Interviewer: The target is a UrcA family protein from Acetobacteraceae: MRAVVLSLGAILALGAPSGPGRAQEGVRFDRPVFTTDATALCRRQDQVAALRRALDDNDRAAIDRLVAESCRLVGPNIRLSVVARPGLYDPDVEVQVAGGPAVPASLARGTAWTLKALVRN

The starting minibinder is: MKKKKKEEEQKYLLTLLVLRNQIMRRYGERIGEEASEHFAEIFLSPTSLKDLFKQILEVKEFLPKSLAKDIEELPKDKDEDSYEEKFFEIMKRQ

In silico complex, binder last:
């Protein structure tokens, strides 16, 4: 999907390619991140990847199914620890809830997957 | 009661997620991130989907103008389901 690549590629287009340089021009994943206005947290990486594709395609049925069954939407300002630094070209990241009262217990008990574009420092 | 309130919250969050993703795709990640900051403040208070869109329009200068106009034209006298259906129709148009 060309639009999906451009959405994520904005992180990639701004400077000389190096891991620290690109991360430092946007969200930094060597430190905790926070949820934004609407942040999806999914149990598995393949589920957040599917959600990303459904959002890019505006596929309402797929979005609704993923949010009902596999992912949860949470509001802003939930602190997330980064489980492992994502690669430069990865659109998603594995996180763990570190604080915040609004997260279902099932998501707080383990790691989750979210999109880099949905979190910030 | 508890289930209905949680379903309404998920509907508001889904609306913001779809809107933000569309802004990012059409207008760039930086513009979408700026919109997200304003949406985070708005989400804390909405009581209905109609109220959510009313609050979004209060920050319309941070939205692309064509998108703001489309949101302004959402039918104000329809129920929440009709409002949501029209919103997704707008998002699906290019």
């Amino acid at each position: 999907m060309r639009a999906v690549v451009l959405s994520l590629g904005a992180i990639l287009a701004l400077g000389a390619p190096s891991g620290p340089g690109r991360a430092q021009e946007g969200v930094r994943f060597d430190r905790p991140v926070f949820t934004t206005d609407a942040t999806a947290l999914c149990r598995r990486q393949d589920q957040v990847a599917a959600l990303r594709r459904a959002l890019d395609d505006n596929d309402r049925a797929a979005i609704d199914r993923l949010v009902a069954e596999s992912c949860r939407l949470v509001g802003p300002n939930i602190r997330l620890s980064v489980v492992a630094r994502p690669g430069l070209y990865d659109p998603d990241v594995e996180v763990q809830v570190a604080g915040g009262p609004a997260v279902p217990a099932s998501l707080a008990r383990g790691t989750a997957w979210t999109l880099k574009a949905l979190v910030r420092n | 009661m508890k289930k209905k309130k949680k379903e309404e919250e998920q509907k508001y969050l889904l609306t913001l997620l779809v809107l933000r993703n569309q802004i990012m795709r059409r207008y760039g990640e930086r513009i979408g991130e700026e919109a997200s900051e304003h949406f985070a403040e708005i989400f804390l208070s909405p009581t209905s989907l109609k109220d959510l869109f009313k609050q979004i329009l209060e920050v319309k200068e941070f939205l692309p103008k064509s998108l703001a106009k489309d949101i302004e034209e959402l039918p104000k006298d329809k129920d929440e389901d009709s409002y949501e259906e029209k919103f997704f129709e707008i998002m699906k148009r290019q």

Every structure and verdict here comes from computed predictions of the interface, with no affinity measured.

What happens with the binder edits N21Y, E84W and E85Y?

Designer: N21 rests on target L55 and hydrogen-bonds to its backbone, while E84 forms a salt bridge with target R60, which E85 grazes. The predicted effect is strongly negative. Y21 reaches more target residues, but the salt bridge goes, the binder shifts, and its Q10 and L13 lose contacts. The added bulk may push it out of place.

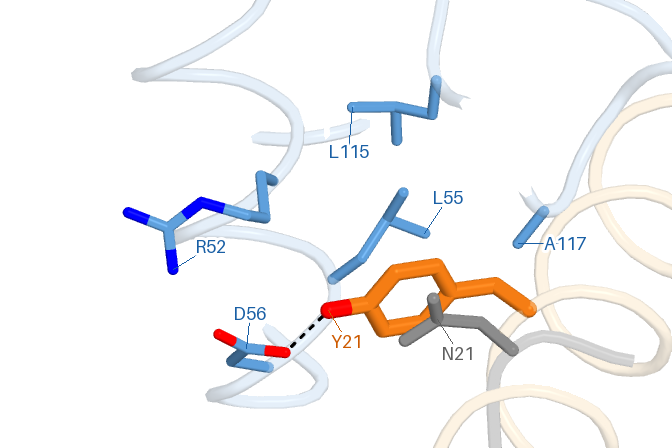
N21Y, with the old side chain gray, the new one orange, and target R52, L55, D56, L115 and A117 blue. Here and below, any dashes link polar atoms that lie close in one sampled model; some don't hold up in repeat predictions, and the text doesn't count them.

Interviewer: What about L14Y, L16I and M24A?

Designer: L14 sits against target I63 and L73, L16 brushes target D37 and A38, and M24 skims target A117. The mutant comes out far behind in the prediction, with no reliable placement. Tyrosine may fit the hydrophobic patch poorly, though the edits cannot be separated.

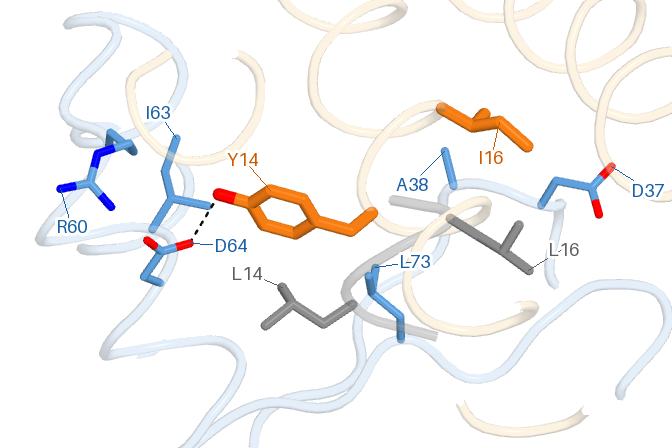
L14Y and L16I, with target D37, A38, I63 and L73.

Interviewer: And F88L alone?

Designer: F88, in helix 5, lies against target R60. The edit is predicted to diminish binding sharply, leaving no trustworthy arrangement. Leucine probably cannot replace the flat aromatic face that suits arginine.

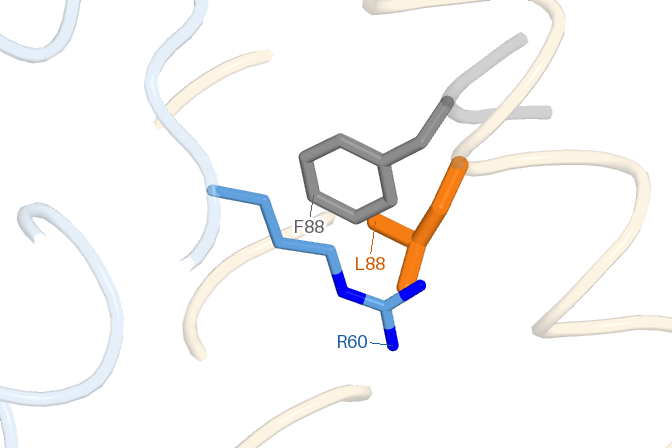
F88L, with target R60.

Interviewer: How do L17Y, R20Y and M24Y fare?

Designer: L17 contacts target L55 and L118. R20 pairs with target D37 and hydrogen-bonds to target T36 and the backbone of A117, which binder M24 grazes. The combination is computed to be highly unfavorable, and its docking is uncertain. Crowding and loss of arginine's polar network are plausible causes.

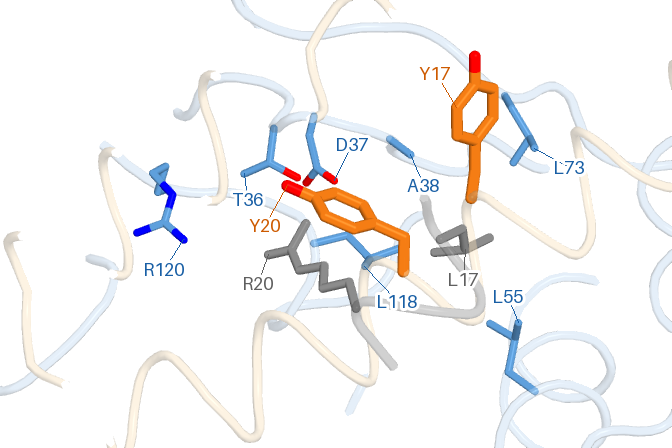
L17Y and R20Y, with target T36, D37, L55 and L118.

Interviewer: What does M24F do by itself?

Designer: M24, in helix 1, only just reaches target A117. This mutant falls far behind in the prediction. No dependable complex emerges, perhaps because a rigid ring cannot fit where flexible methionine does.

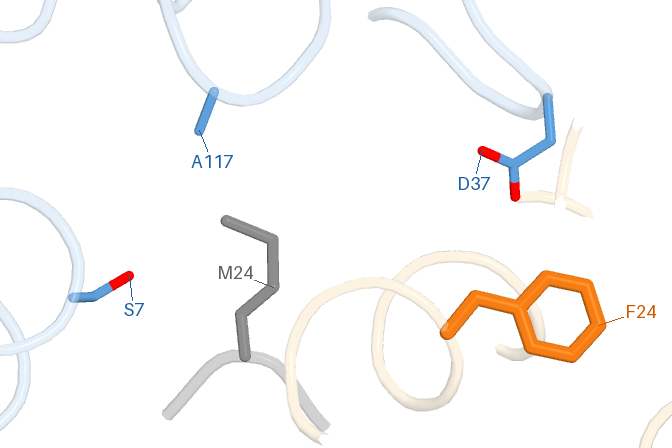
M24F, with target S7, D37 and A117.

Interviewer: And F39K?

Designer: F39, in helix 2, leans on target D37. The predicted effect is severely negative, with no settled binding position. Although lysine could pair with aspartate, the ring's packing seems to matter more.

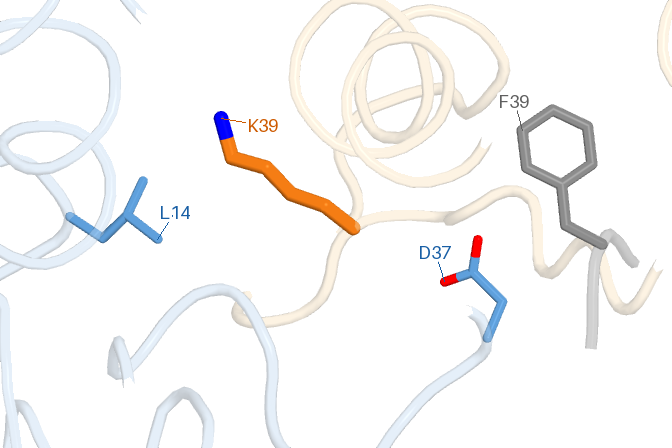
F39K, with target L14 and D37.

Interviewer: What about G32A?

Designer: G32, also in helix 2, has no lasting target contact. The edit is computed to be favorable and enters the best design so far. A32 makes no steady contact either, but binder K92 now meets target N58. Alanine may help by steadying the helix.

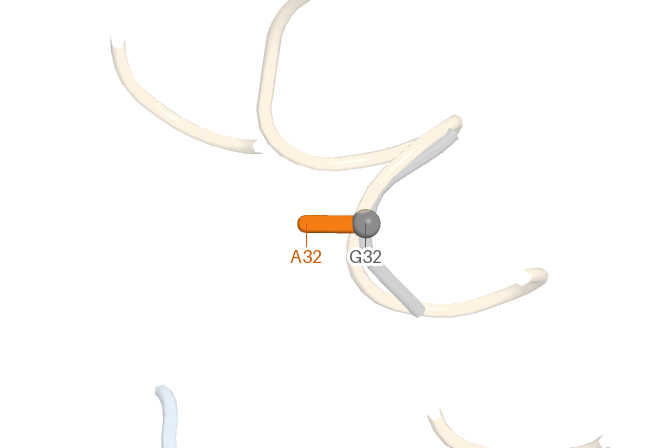
G32A, with no target residue close enough to show.

Interviewer: On that background, what do L13H, L17Y, R30I and F39R do?

Designer: L13 nestles against target A38, L73 and V74, L17 against target L55 and L118, and F39 against target D37. R30 has no regular partner. The set is predicted to diminish binding greatly and yields no credible placement. Disrupted hydrophobic packing is a likely cause.

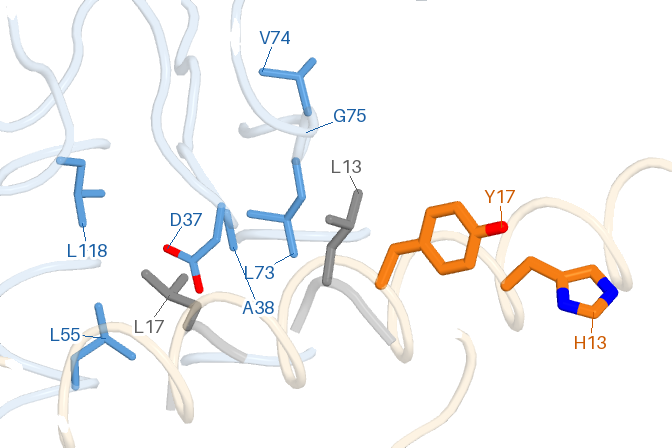
L17Y and L13H, with target A38, L55, L73, V74 and L118.

Interviewer: And Q10F, L17W, R20I and H38W?

Designer: Q10 hydrogen-bonds to the backbone of target L73, L17 and R20 share target L118, and R20 also pairs with target D37. H38 lacks a stable contact. The mutant lands far behind in the prediction, its geometry unresolved. Phenylalanine and isoleucine side chains cannot supply those polar bonds, and W17 may be too large.

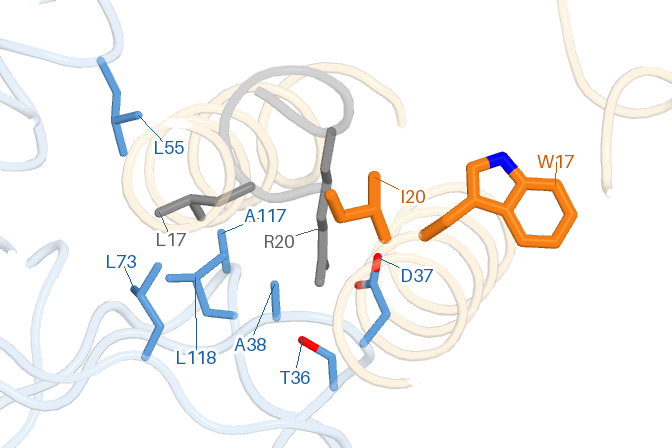
L17W and R20I, with target T36, D37, L55 and L118.

Interviewer: How does E33K compare?

Designer: E33, in helix 2, holds no steady contact with the target. The predicted effect is about neutral, so the edit is not kept. K33 hydrogen-bonds to the backbone of target V119, and binder Q10 settles against target L73, but these contacts apparently add little.

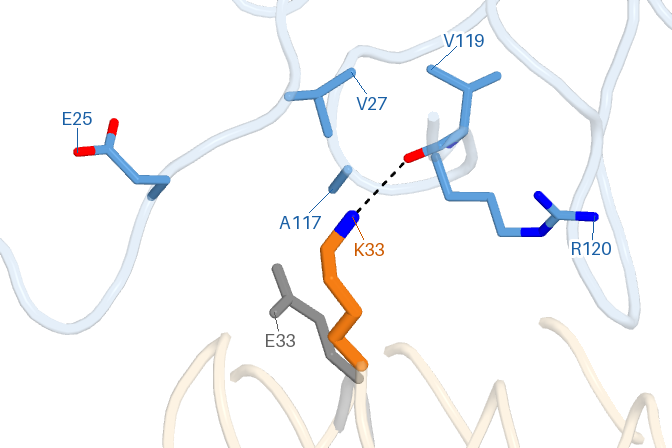
E33K, with target E25, V27, A117, V119 and R120.

Interviewer: What if E33K comes with N21H, R25K and E29D?

Designer: N21 engages target L55 and R25 forms a salt bridge with target D56, while neither glutamate has a consistent partner. This mutant comes out ahead in the prediction and becomes the best design so far. H21 stays against L55 and hydrogen-bonds to D56, and K25 bonds to D56's backbone. K33 rests on target A117, which binder D29 brushes. Compact histidine may suit this partly polar spot, but no edit earns individual credit.

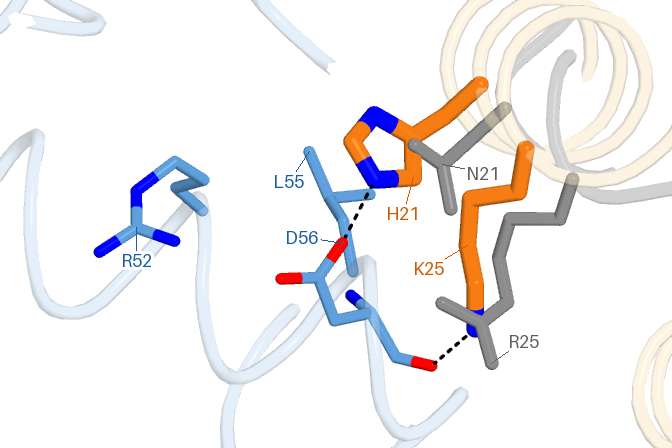
N21H and R25K, with target R52, L55 and D56.

Interviewer: What follows from L14V, R20K, E84P and E85H?

Designer: L14 covers target I63 and L73, R20 links target T36, D37, A117 and L118, and E84 pairs with target R60, with E85 nearby. The result is computed to be very unfavorable. The binder moves, V14 loses I63, and P84 and H85 let go of R60. K20 hydrogen-bonds to T36 and D37's backbone but lacks the salt bridge, suggesting that charge alone cannot replace arginine. Proline may also distort helix 5.

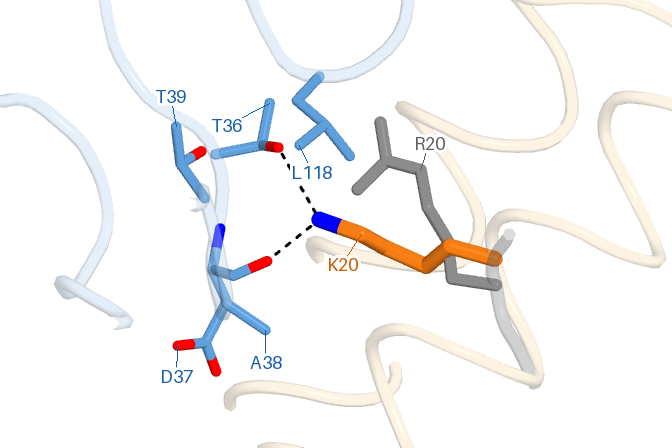
R20K, with target T36, D37, A38, T39 and L118.

Interviewer: And V18P, H21R and M24I?

Designer: V18 lightly meets target L55, N58 and I63, H21 holds target L55 and D56, and M24 skims target A117. The predicted effect is heavily negative, and the binder cannot be placed with confidence. Proline inside helix 1 is a suspect, since it interrupts backbone hydrogen bonding.

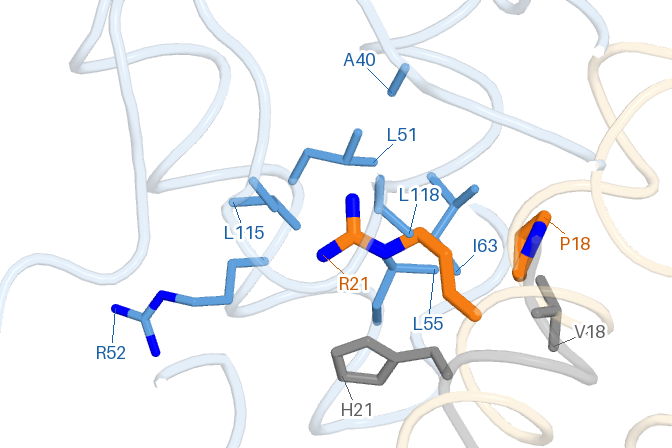
H21R and V18P, with target R52, L55, I63 and L118.

Interviewer: What about Q10W, L13E and H21V?

Designer: Q10 contacts target R72 and the backbone of L73, L13 covers target A38, L73 and V74, and H21 bonds to target D56. These edits are predicted to diminish binding drastically, with no convincing complex. Glutamate probably puts charge on a nonpolar patch, and valine cannot reproduce histidine's hydrogen bond.

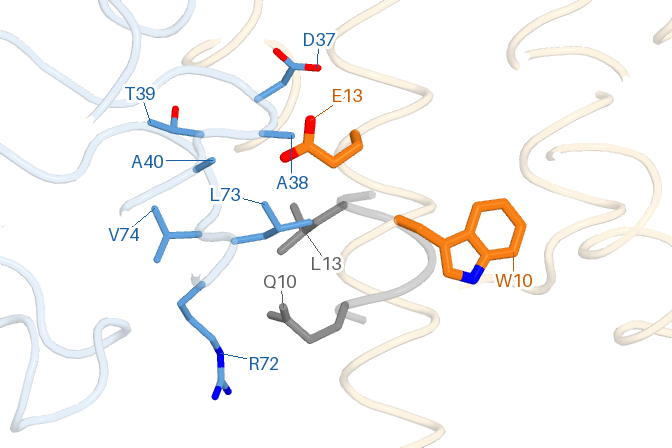
L13E and Q10W, with target A38, R72, L73 and V74.

Interviewer: How about L13F, L16V, A40G and M91L?

Designer: L13 occupies that same patch, L16 grazes target D37 and A38, A40 meets target D37 and P76, and M91's backbone bonds to target N58. The mutant comes out far behind in the prediction. F13 and V16 gain packing, but G40 and L91 keep only glancing contact, binder L14 leaves target I63, and binder R20 loses its salt bridge. Those losses seem to outweigh the gains.

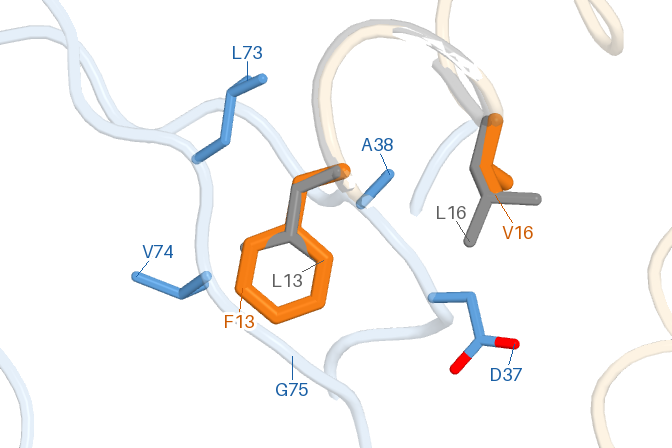
L13F and L16V, with target D37, A38, L73, V74 and G75.

Interviewer: And T15I, K33R and E85D?

Designer: T15 has no persistent target contact, K33 lies on target A117, and E85 brushes target R60. Together the edits are predicted to boost binding, and all carry forward. R33 keeps A117 and hydrogen-bonds to the backbones of target K116 and V119, while D85 forms a salt bridge with R60. I15 remains unengaged, and binder R20 loses its packing against target T36. The new polar links plausibly explain the gain, though none is isolated.

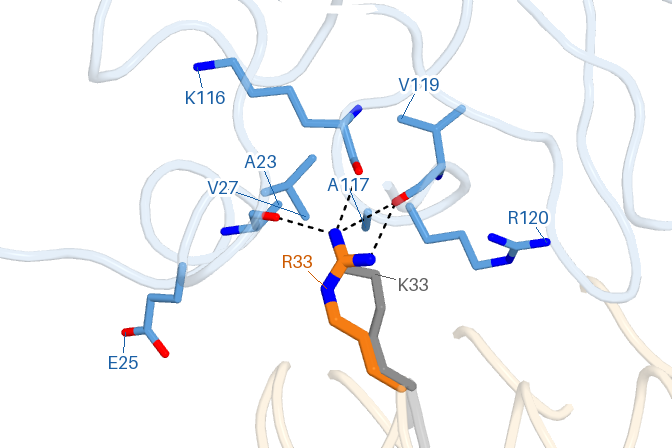
K33R, with target K116, A117, V119 and R120.

Interviewer: What does F88Q do?

Designer: F88 still lies against target R60. The edit is computed to be strongly unfavorable. Q88 makes no steady contact and the binder shifts, separating its D85 from target R60 and its K92 from target N58. With both leucine and glutamine faring badly, the ring likely helps position R60.

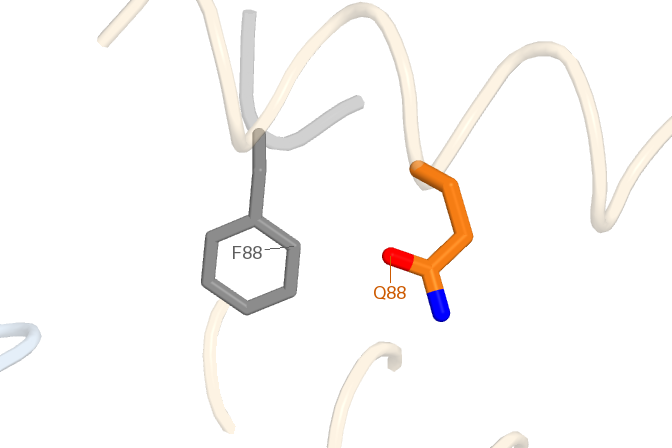
F88Q, with no target residue near enough to draw.

Interviewer: And L13P, L14F, H21N and F43M?

Designer: Both leucines touch target L73 and surrounding nonpolar residues, H21 bonds to target D56, and F43 has no regular partner. The predicted effect is negative. P13 retains only L73, F14 trades L73 for target D64, and N21 bonds to target L55's backbone instead of D56. M43 gains no contact. Thinner packing and proline's strain on the helix may both contribute.

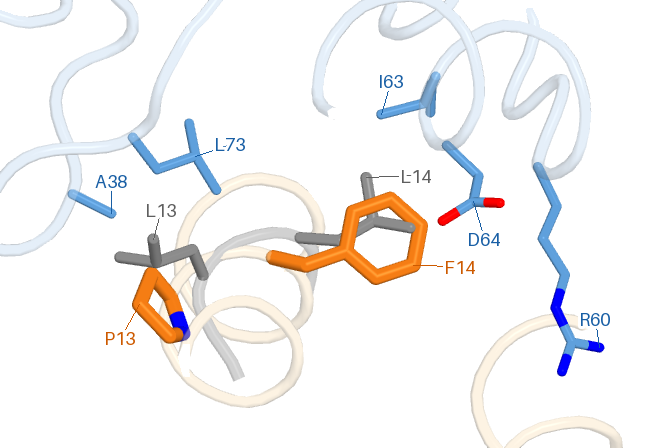
L13P and L14F, with target A38, I63, D64 and L73.

Interviewer: Which design is best overall?

Designer: The one carrying T15I, N21H, R25K, E29D, G32A, E33R and E85D. It comes out far ahead of the start in the prediction, with a confidently modelled interface: MKKKKKEEEQKYLLILLVLRHQIMKRYGDRIAREASEHFAEIFLSPTSLKDLFKQILEVKEFLPKSLAKDIEELPKDKDEDSYEDKFFEIMKRQ

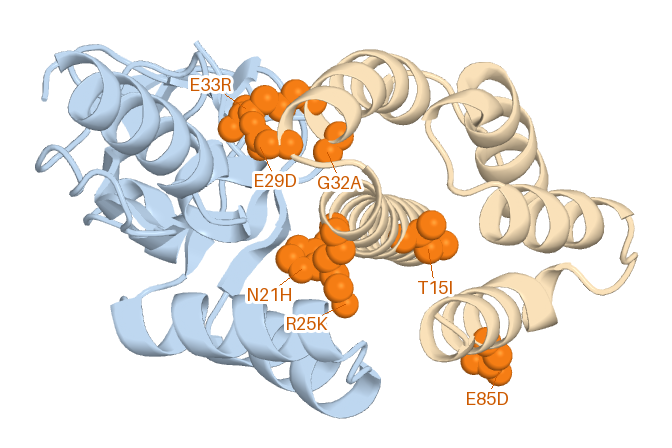
The final complex, with the target pale blue, the binder pale orange and side chains changed from the start as orange spheres.

Interviewer: What does this target want from a binder?

Designer: In helix 1, the predictions favor leucines at 13, 14 and 17 against the target's nonpolar surface, R20 linking target T36, D37 and A117, and hydrogen-bonding side chains at 21 and 25 beside target D56. In helix 2, they favor helix-friendly A32, aromatic F39 against target D37, and R33 reaching the target backbone at K116 and V119. In helix 5, they favor surrounding target R60 with the F88 ring and acids at 84 and 85.

Single edits argue against M24F, F39K, F88L and F88Q. Combined edits suggest, less specifically, avoiding helix prolines, charge at 13, large aromatics at 17 and replacement of R20. Extra contacts bring no predicted benefit in the mutants that give up these anchors.